# Mutating an antibody Fv against a bacterial RES domain-containing protein

Target, a bacterial RES domain-containing protein: MTHEHLHVYEVRPRKDKRGVDLISDALPFGRLWYAGADAVANAIGYAEHRSRSHDAVIRVFDESSNVIETHEHKGDFKEW

Starting antibody Fv: VH: QITLKESGPTLVKPTQTLTLTCTFSGFSLSAPGVLESWIRQPPGKALEWLASIDNLDDKAYNPSLKSRLTVTKDTSKNQVVLTMTNMDPVDTATYYCARYYRDSFDYWGQGTLVTVSS VL: DIQMTQSPSSLSTSVGDRVTITCRASQDIDYLLAWYQQKPGKAPKLLIYDATKLQSGVASRFSGSGSGTDFTFTISSLQPEDVATYFCQQGLRSPFTFGQGTKLEIK

A model of the two together, with the target as the first chain:
């Protein structure tokens, strides 16, 4: 991972209706599953936390693969 | 209170298959972002992550050992099973199960020493 | 794979002393670093996560600092029960990798 690369995250509902998948090459396993009423918010929160020192974009999709939310994040872990 | 415990044989012969079971309580694999993991430590050496599994049977394996490892679960028993084929004396280690959460391993079992010798 | 190198490999010091252990990653891992304590015959115990954050129930004399490739673990005032081996671990990507450890002794 280089300093200049944008981290790209997708939050996609699962076909089995058991929650959402957070998908990104920035993740240690490429994918993490989130469930419950706060699944989307928790997925976004983790992505923002994990990539807080990098520019990142988090796109949330509906069941038809339309983007319904976009969260942009500028890296802010720089010292001074 | 979260606990994990490893069970299985402590002595295996070269070429045999090792099967270890992790029994856990105080948390569920259905909790978001949680995976059960296997990590080993040869005597006097660094810890080595082996595998992780989540509630949806998504699995990750250490690429250097992937052809020899299988991880499965039985959620009704709160158990995860590691199978490692073709054991060799260099695989002698203490095997731990541990809970992965947000980039680290926050709870560990006591470990079980597995010795591989003829 | 990301290699984690610790320094020193062993350390002997007195009760009440400040202890410093360093960990270097072979590539930038941001702050995705954890520190563990392992007492003889026991499993590792998570002390510090996200480079600087203290795990619940861990004594305040333990702390962590650093980001990127260079990280420091500190015990502000060594206690007898702190005799152990200490390990760092990177959480950036699989395979997760650990430092070789620093054995801490008293005297």
């Amino acid at each position: 991972m280089t300093h200049e690369h944008l981290h790209v995250y997708e939050v996609r509902p699962r076909k089995d209706k058991r929650g959402v998948d957070l998908i990104s090459d920035a993740l240690p396993f490429g994918r993490l599953w989130y469930a419950g009423a706060d699944a989307v918010a928790n997925a976004i929160g983790y992505a923002e936390h994990r990539s807080r020192s990098h520019d990142a974009v988090i796109r949330v999709f509906d069941e038809s693969s339309n983007v319904i939310e976009t969260h942009e994040h500028k890296g802010d872990f720089k010292e001074w | 209170q979260i606990t994990l415990k490893e069970s299985g044989p402590t002595l295996v012969k070269p070429t045999q298959t090792l099967t270890l079971t992790c029994t856990f309580s105080g948390f569920s694999l259905s909790a978001p972002g949680v995976l059960e993991s296997w990590i080993r430590q040869p005597p006097g050496k660094a810890l080595e992550w082996l595998a992780s599994i989540d509630n949806l049977d998504d699995k990750a394996y250490n690429p250097s050992l992937k052809s020899r490892l299988t991880v499965t679960k039985d959620t009704s028993k709160n158990q995860v099973v590691l199978t490692m084929t073709n054991m060799d004396p260099v695989d002698t280690a203490t095997y731990y199960c541990a809970r992965y959460y947000r980039d680290s391993f926050d709870y560990w079992g006591q470990g079980t020493l597995v010795t591989v010798s003829s | 794979d990301i290699q984690m190198t610790q320094s020193p490999s062993s350390l002997s010091t007195s009760v009440g002393d400040r202890v410093t252990i360093t960990c270097r990653a072979s590539q930038d891992i941001d702050y995705l670093l954890a520190w563990y304590q392992q007492k003889p015959g026991k499993a590792p115990k998570l002390l510090i996560y996200d480079a600087t954050k203290l795990q619940s129930g861990v004594a305040s004399r333990f702390s962590g600092s650093g980001s990127g490739t260079d990280f420091t673990f500190t015990i502000s005032s060594l206690q007898p029960e702190d005799v152990a081996t200490y390990f760092c671990q990177q959480g950036l990507r699989s395979p997760f990798t650990f430092g070789q450890g620093t054995k801490l002794e008293i005297k």

Antibody residues are marked HC (heavy chain) or LC (light chain), and numbering is sequential along each chain.

On one side of the site, HC L35, W49, A60 and Y100 and LC F96 surround target F29, while CDR-H1 and CDR-H2 meet the target strand carrying R31, W33 and Y34. On the other, CDR-H3 and the light chain engage target helix residues Y46, H49 and R50 and the loop that follows.

All structures and effects on binding described here come from computation, not measurement. Each mutant is built on and compared with the working design, the best so far.

## HC D58->R

HC D58->R, in CDR-H2, is predicted to be tolerated, without a gain. The aspartate only grazes target R31. Arginine packs against it and forms a salt bridge with target D21, but brings positive charge near target R14 and R31. These effects may cancel, and the starting design stays.

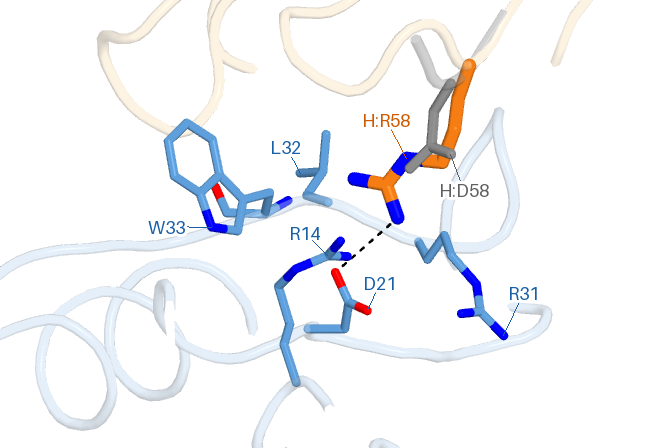
HC D58->R near target R14, D21 and R31, with the old side chain gray, the new one orange and target residues blue. Throughout, dashed lines are the polar contacts of just the one model drawn; only those that persist from model to model count as bonds in the text.

## LC Y31->S/G91->R

LC Y31->S/G91->R gives a predicted loss and is dropped. In the working design, LC Y31 lies against target R52, and the LC G91 backbone hydrogen-bonds to target R50. The mutant has no reliable pose, so lost aromatic packing and repulsion between arginines are only possible explanations.

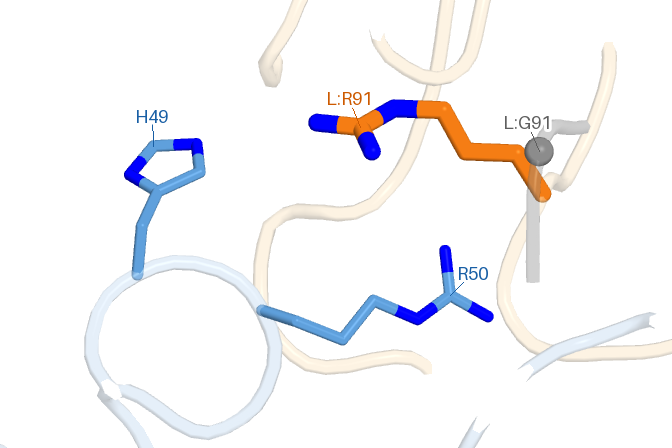
LC G91->R with target H49 and R50.

## LC D30->N/L32->Y

The CDR-L1 pair LC D30->N/L32->Y is predicted to be damaging. LC D30 hydrogen-bonds to target S53 and H54, and LC L32 rests against target R50. The mutations remove a charge and add bulk, but the modelled complex is too uncertain to show which matters. Neither is kept.

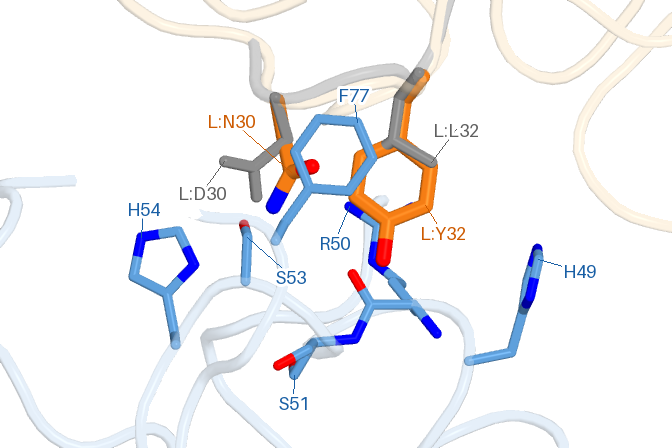
LC D30->N/L32->Y laid onto the earlier design's pose, beside target R50, S53 and H54.

## HC R102->D

Reversing a CDR-H3 charge with HC R102->D brings a predicted loss. Arginine packs against target Y46, which the shorter aspartate may struggle to reach, although the mutant cannot be placed with confidence. Arginine stays.

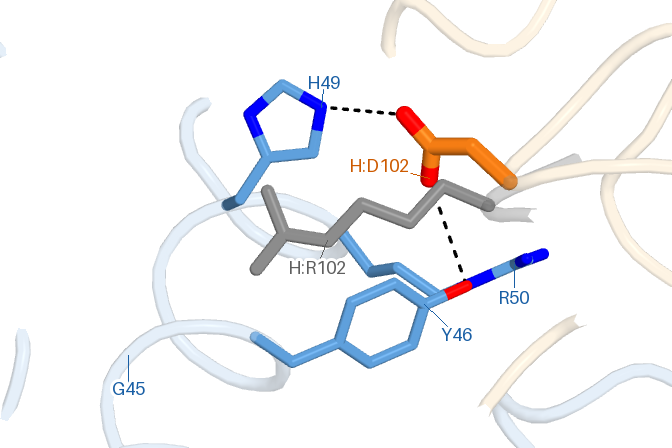
HC R102->D with target Y46, H49 and R50.

## HC D58->L

HC D58->L yields a predicted gain and enters the working design. Where aspartate hardly reached target R31, leucine packs against both target F29 and R31. Arginine has a nonpolar stem, so a hydrophobic neighbour can suit it. Leucine probably supplies this packing without the repulsion that HC R58 faced.

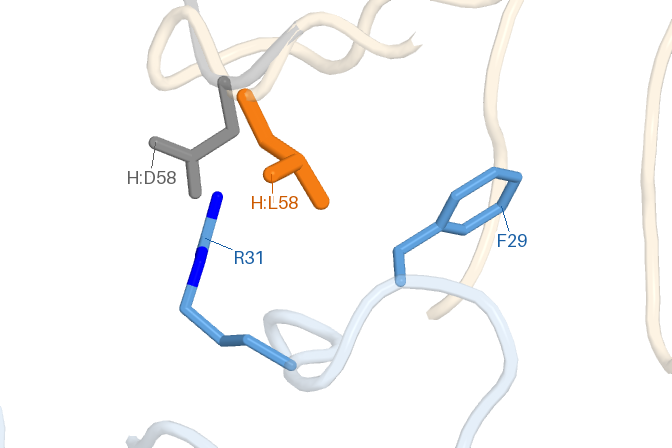
HC D58->L beside target F29 and R31.

## LC S94->T

In CDR-L3, LC S94->T is predicted to be neutral. Serine now only brushes target P28 and F29, whereas threonine, with its extra methyl, packs against both. However, HC W49 loses contact with target F29, perhaps offsetting the benefit. Serine is retained.

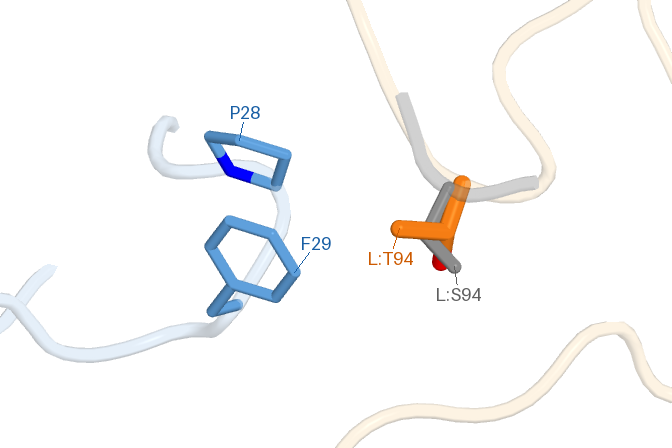
LC S94->T beside target P28 and F29.

## HC P32->S

HC P32->S, in CDR-H1, is predicted to be advantageous and is carried forward. Serine preserves the packing against target Y34 and adds a hydrogen bond to the backbone of target A35. Proline's side chain cannot make that bond, which plausibly explains the gain.

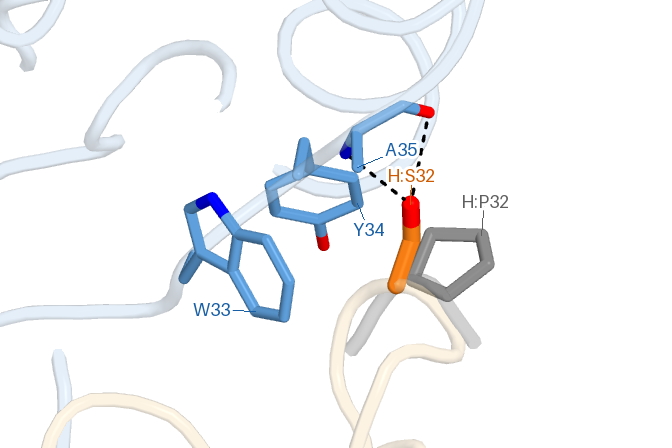
HC P32->S with target W33, Y34 and A35.

## HC L35->I/LC D30->Y

Combining HC L35->I/LC D30->Y produces a predicted loss. The isoleucine still meets target F29 and also reaches target L32. The tyrosine lies against target H54 but gives up the aspartate's hydrogen bonds to target S53 and H54 and its salt bridge with target K78. Those polar losses may outweigh the new packing, though either mutation could be responsible. Both are discarded.

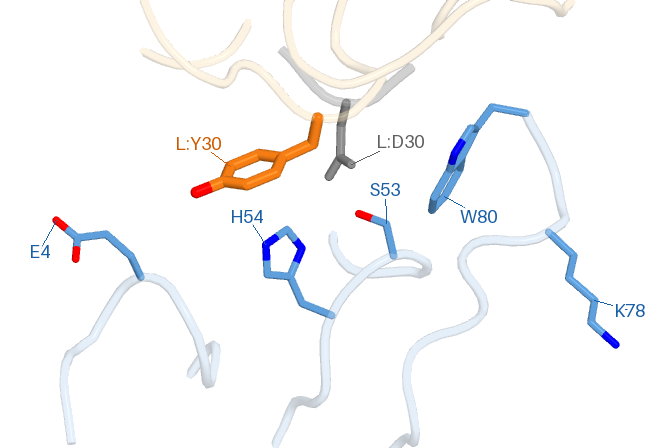
LC D30->Y near target S53, H54 and K78.

## LC F96->W

LC F96->W is predicted to be damaging, so phenylalanine stays. Either ring contacts target P28 and F29, but with tryptophan, HC S52 no longer packs against target F29. The larger ring may disturb the pocket that the two chains share.

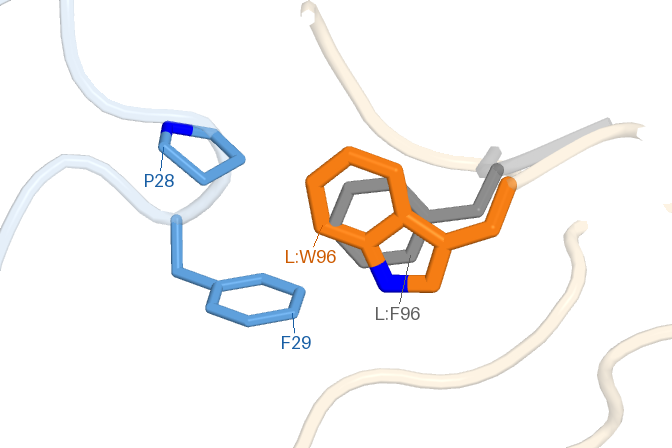
LC F96->W beside target P28 and F29.

## LC Y31->R

With LC Y31->R, predicted binding is about unchanged. In the working design, tyrosine packs against target R50 and R52 and hydrogen-bonds to target R52 and the H49 and R50 backbone. Arginine trades these contacts for a salt bridge with target D76, while sitting near the like charge of target R52. The bridge may compensate, but tyrosine remains.

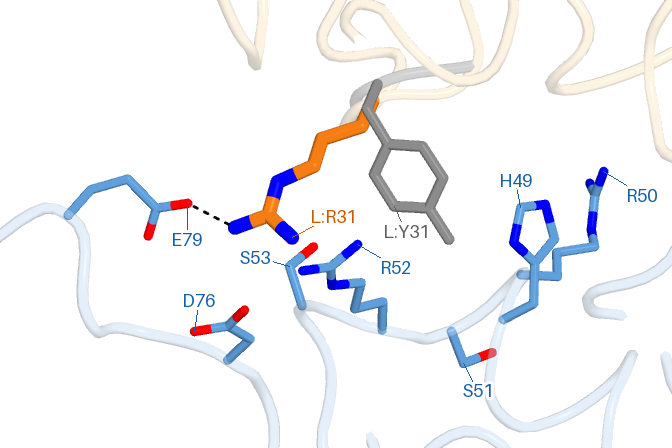
LC Y31->R with target H49, R50, R52 and D76.

## HC L29->F/LC L32->I

HC L29->F/LC L32->I is predicted to be tolerated but is not adopted. HC position 29 skims target W33 with either side chain, and LC position 32 still packs against target R50. Elsewhere, HC L58 loses contact with target F29 and LC D30 loses its hydrogen bond to target H54, at no evident cost.

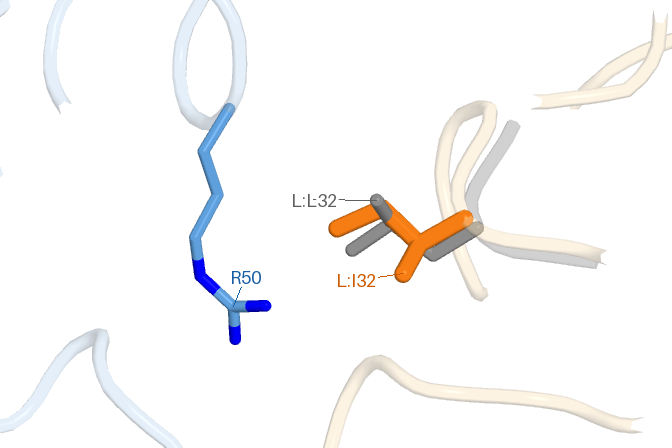
LC L32->I beside target R50.

## HC L58->W

HC L58->W leads to a predicted loss, and leucine stays. Tryptophan meets the same target residues, F29 and R31, and LC S94 even gains hydrogen bonds to the target P28 backbone. The contacts do not explain the result, though the indole may be too bulky here.

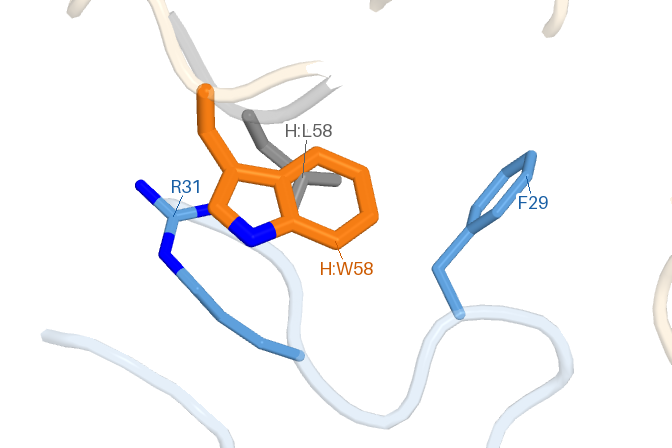
HC L58->W with target F29 and R31.

## HC N55->V/L56->E

The CDR-H2 pair HC N55->V/L56->E delivers a predicted gain and joins the working design. Valine offers target W33 a more hydrophobic partner than asparagine. Glutamate keeps leucine's packing against target R14 and W33, loses that against target R18, and forms a salt bridge with target R14, despite lying near the acidic target D16. HC R102 also picks up target H49. Either mutation could drive the gain.

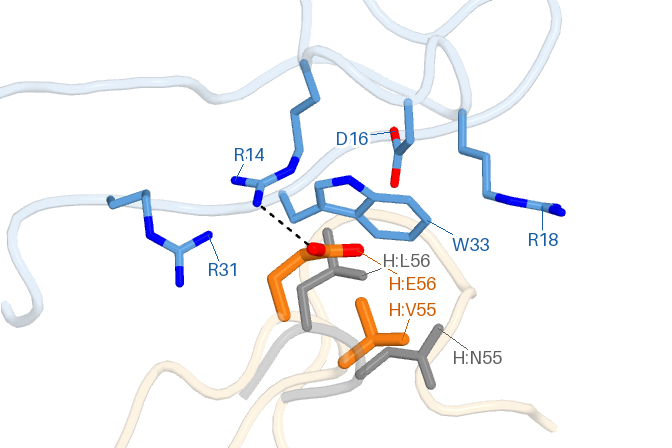
HC N55->V/L56->E near target R14, D16, R18 and W33.

## HC D103->Y

HC D103->Y causes a large predicted loss and is rejected. This CDR-H3 aspartate packs against and hydrogen-bonds to target Y46, and forms a salt bridge with target R50. No dependable pose emerges for the mutant, but the small acid probably anchors the helix in a way that a bulky, neutral ring cannot.

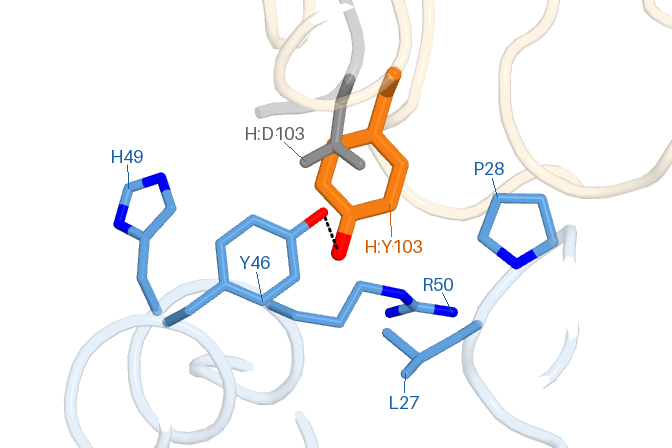
HC D103->Y with target Y46, H49 and R50.

## HC L35->T/L58->F

HC L35->T/L58->F is predicted to be strongly damaging and is set aside. Phenylalanine retains packing against target F29 and R31, but the smaller, polar threonine scarcely reaches target F29, which HC L35 had packed against. A loosened pocket is a reasonable inference. Given the earlier tryptophan result, an aromatic at HC position 58 may also contribute.

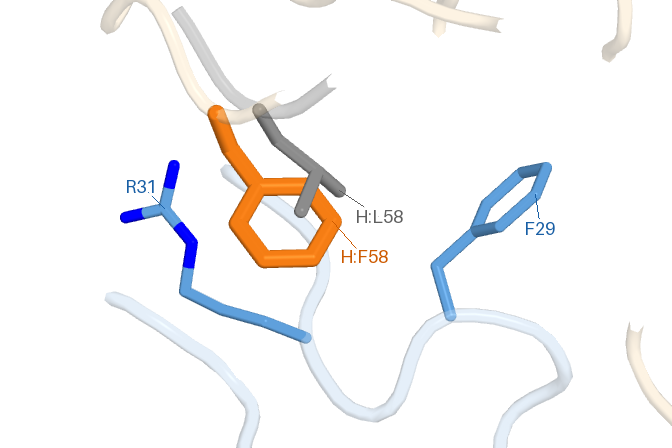
HC L58->F beside target F29 and R31.

## LC D30->Y/D50->T

LC D30->Y/D50->T makes no appreciable predicted difference, leaving the working design unchanged. Tyrosine exchanges a hydrogen bond to target S53 for one to target H54 and packs against both. Threonine, in CDR-L2, keeps contact with target H49 and adds a hydrogen bond to it. An acid at LC position 30 therefore seems dispensable, at least in this combination.

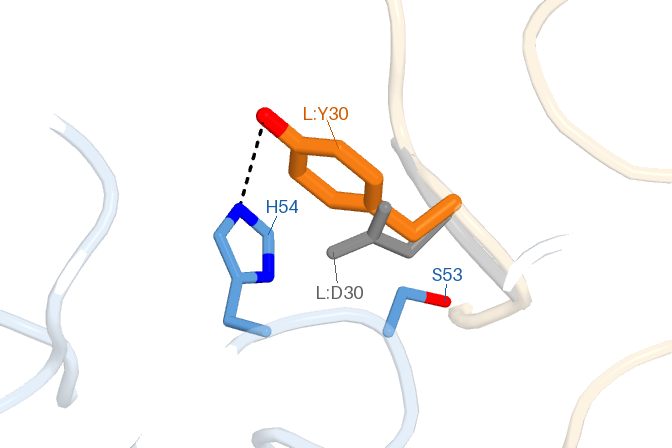
LC D30->Y with target S53 and H54.

## HC A31->E/E56->Q

HC A31->E/E56->Q is predicted to be advantageous, and both mutations are kept. HC position 31 only grazes target W33, before and after. Glutamine replaces the salt bridge to target R14 with a hydrogen bond, retains packing against target R14 and W33, and bonds through its backbone to target R31. Removing the negative charge near target D16 may help, although the pair is not separated. Elsewhere, LC Y31 gains a hydrogen bond to target R52, while HC R102 and LC L32 lose contact with target H49 and R50, respectively.

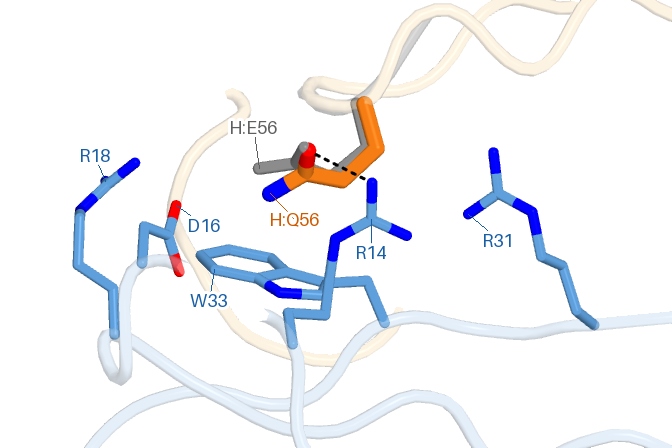
HC E56->Q near target R14, D16, R31 and W33.

## HC G33->I

HC G33->I, in CDR-H1, results in a large predicted loss, so glycine stays. The backbone-to-backbone hydrogen bond with target W33 survives, and isoleucine adds packing against target Y34. LC L32 regains target R50, while LC Y31 loses its bond to target R52. These shifts hardly explain so large an effect. The loop may need glycine's small size or backbone freedom.

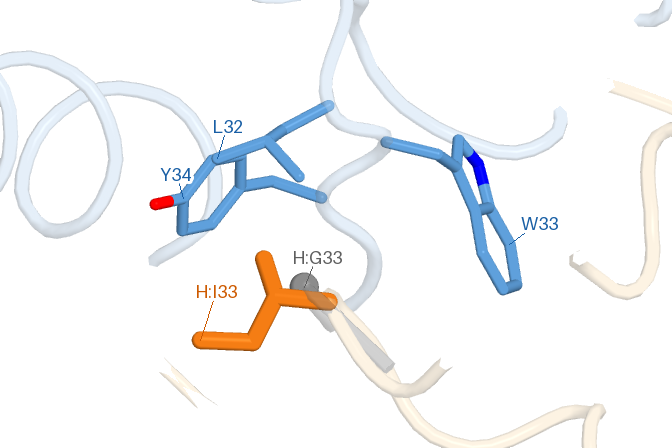
HC G33->I with target L32, W33 and Y34.

## The final design and what the target wants

The best design overall carries HC A31->E/P32->S/N55->V/L56->Q/D58->L relative to the start. It shows a large predicted gain, and its interface is modelled with confidence.

Final sequence: VH: QITLKESGPTLVKPTQTLTLTCTFSGFSLSESGVLESWIRQPPGKALEWLASIDVQDLKAYNPSLKSRLTVTKDTSKNQVVLTMTNMDPVDTATYYCARYYRDSFDYWGQGTLVTVSS VL: DIQMTQSPSSLSTSVGDRVTITCRASQDIDYLLAWYQQKPGKAPKLLIYDATKLQSGVASRFSGSGSGTDFTFTISSLQPEDVATYFCQQGLRSPFTFGQGTKLEIK

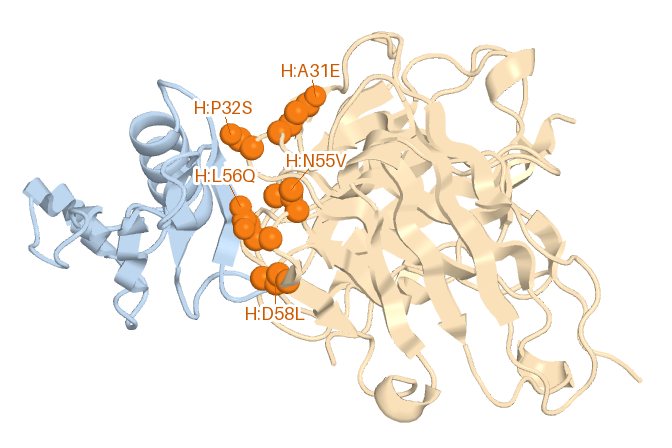
The whole final complex, with the target pale blue, the binder pale orange and side chains that differ from the start as orange spheres.

The predictions favor a largely hydrophobic pocket around target F29, lined by HC L35, W49, S52, L58, A60 and Y100 and LC F96. Leucine fares best of the residues tried at HC position 58. Along the target strand, they favor glycine at HC position 33 and a small hydrogen-bonding side chain at HC position 32. Nonpolar HC V55 and neutral, polar HC Q56 appear to suit the patch around target W33 and R14, though each arrives in a double mutant. HC D54 adds a salt bridge to target R31.

At the target helix, the predictions favor acidic HC D103 against target Y46 and R50, with HC R102 alongside. The LC G91 and L92 backbones also hold target R50, while LC positions 30, 31 and 50 accept some alternatives that still make polar contacts.

The changes to avoid, by these predictions, are bulky replacements for HC G33 or D103, aspartate at HC position 102, and tryptophan at HC position 58 or LC position 96. Replacing HC L35 or LC G91 also looks risky, although that evidence comes only from paired mutations.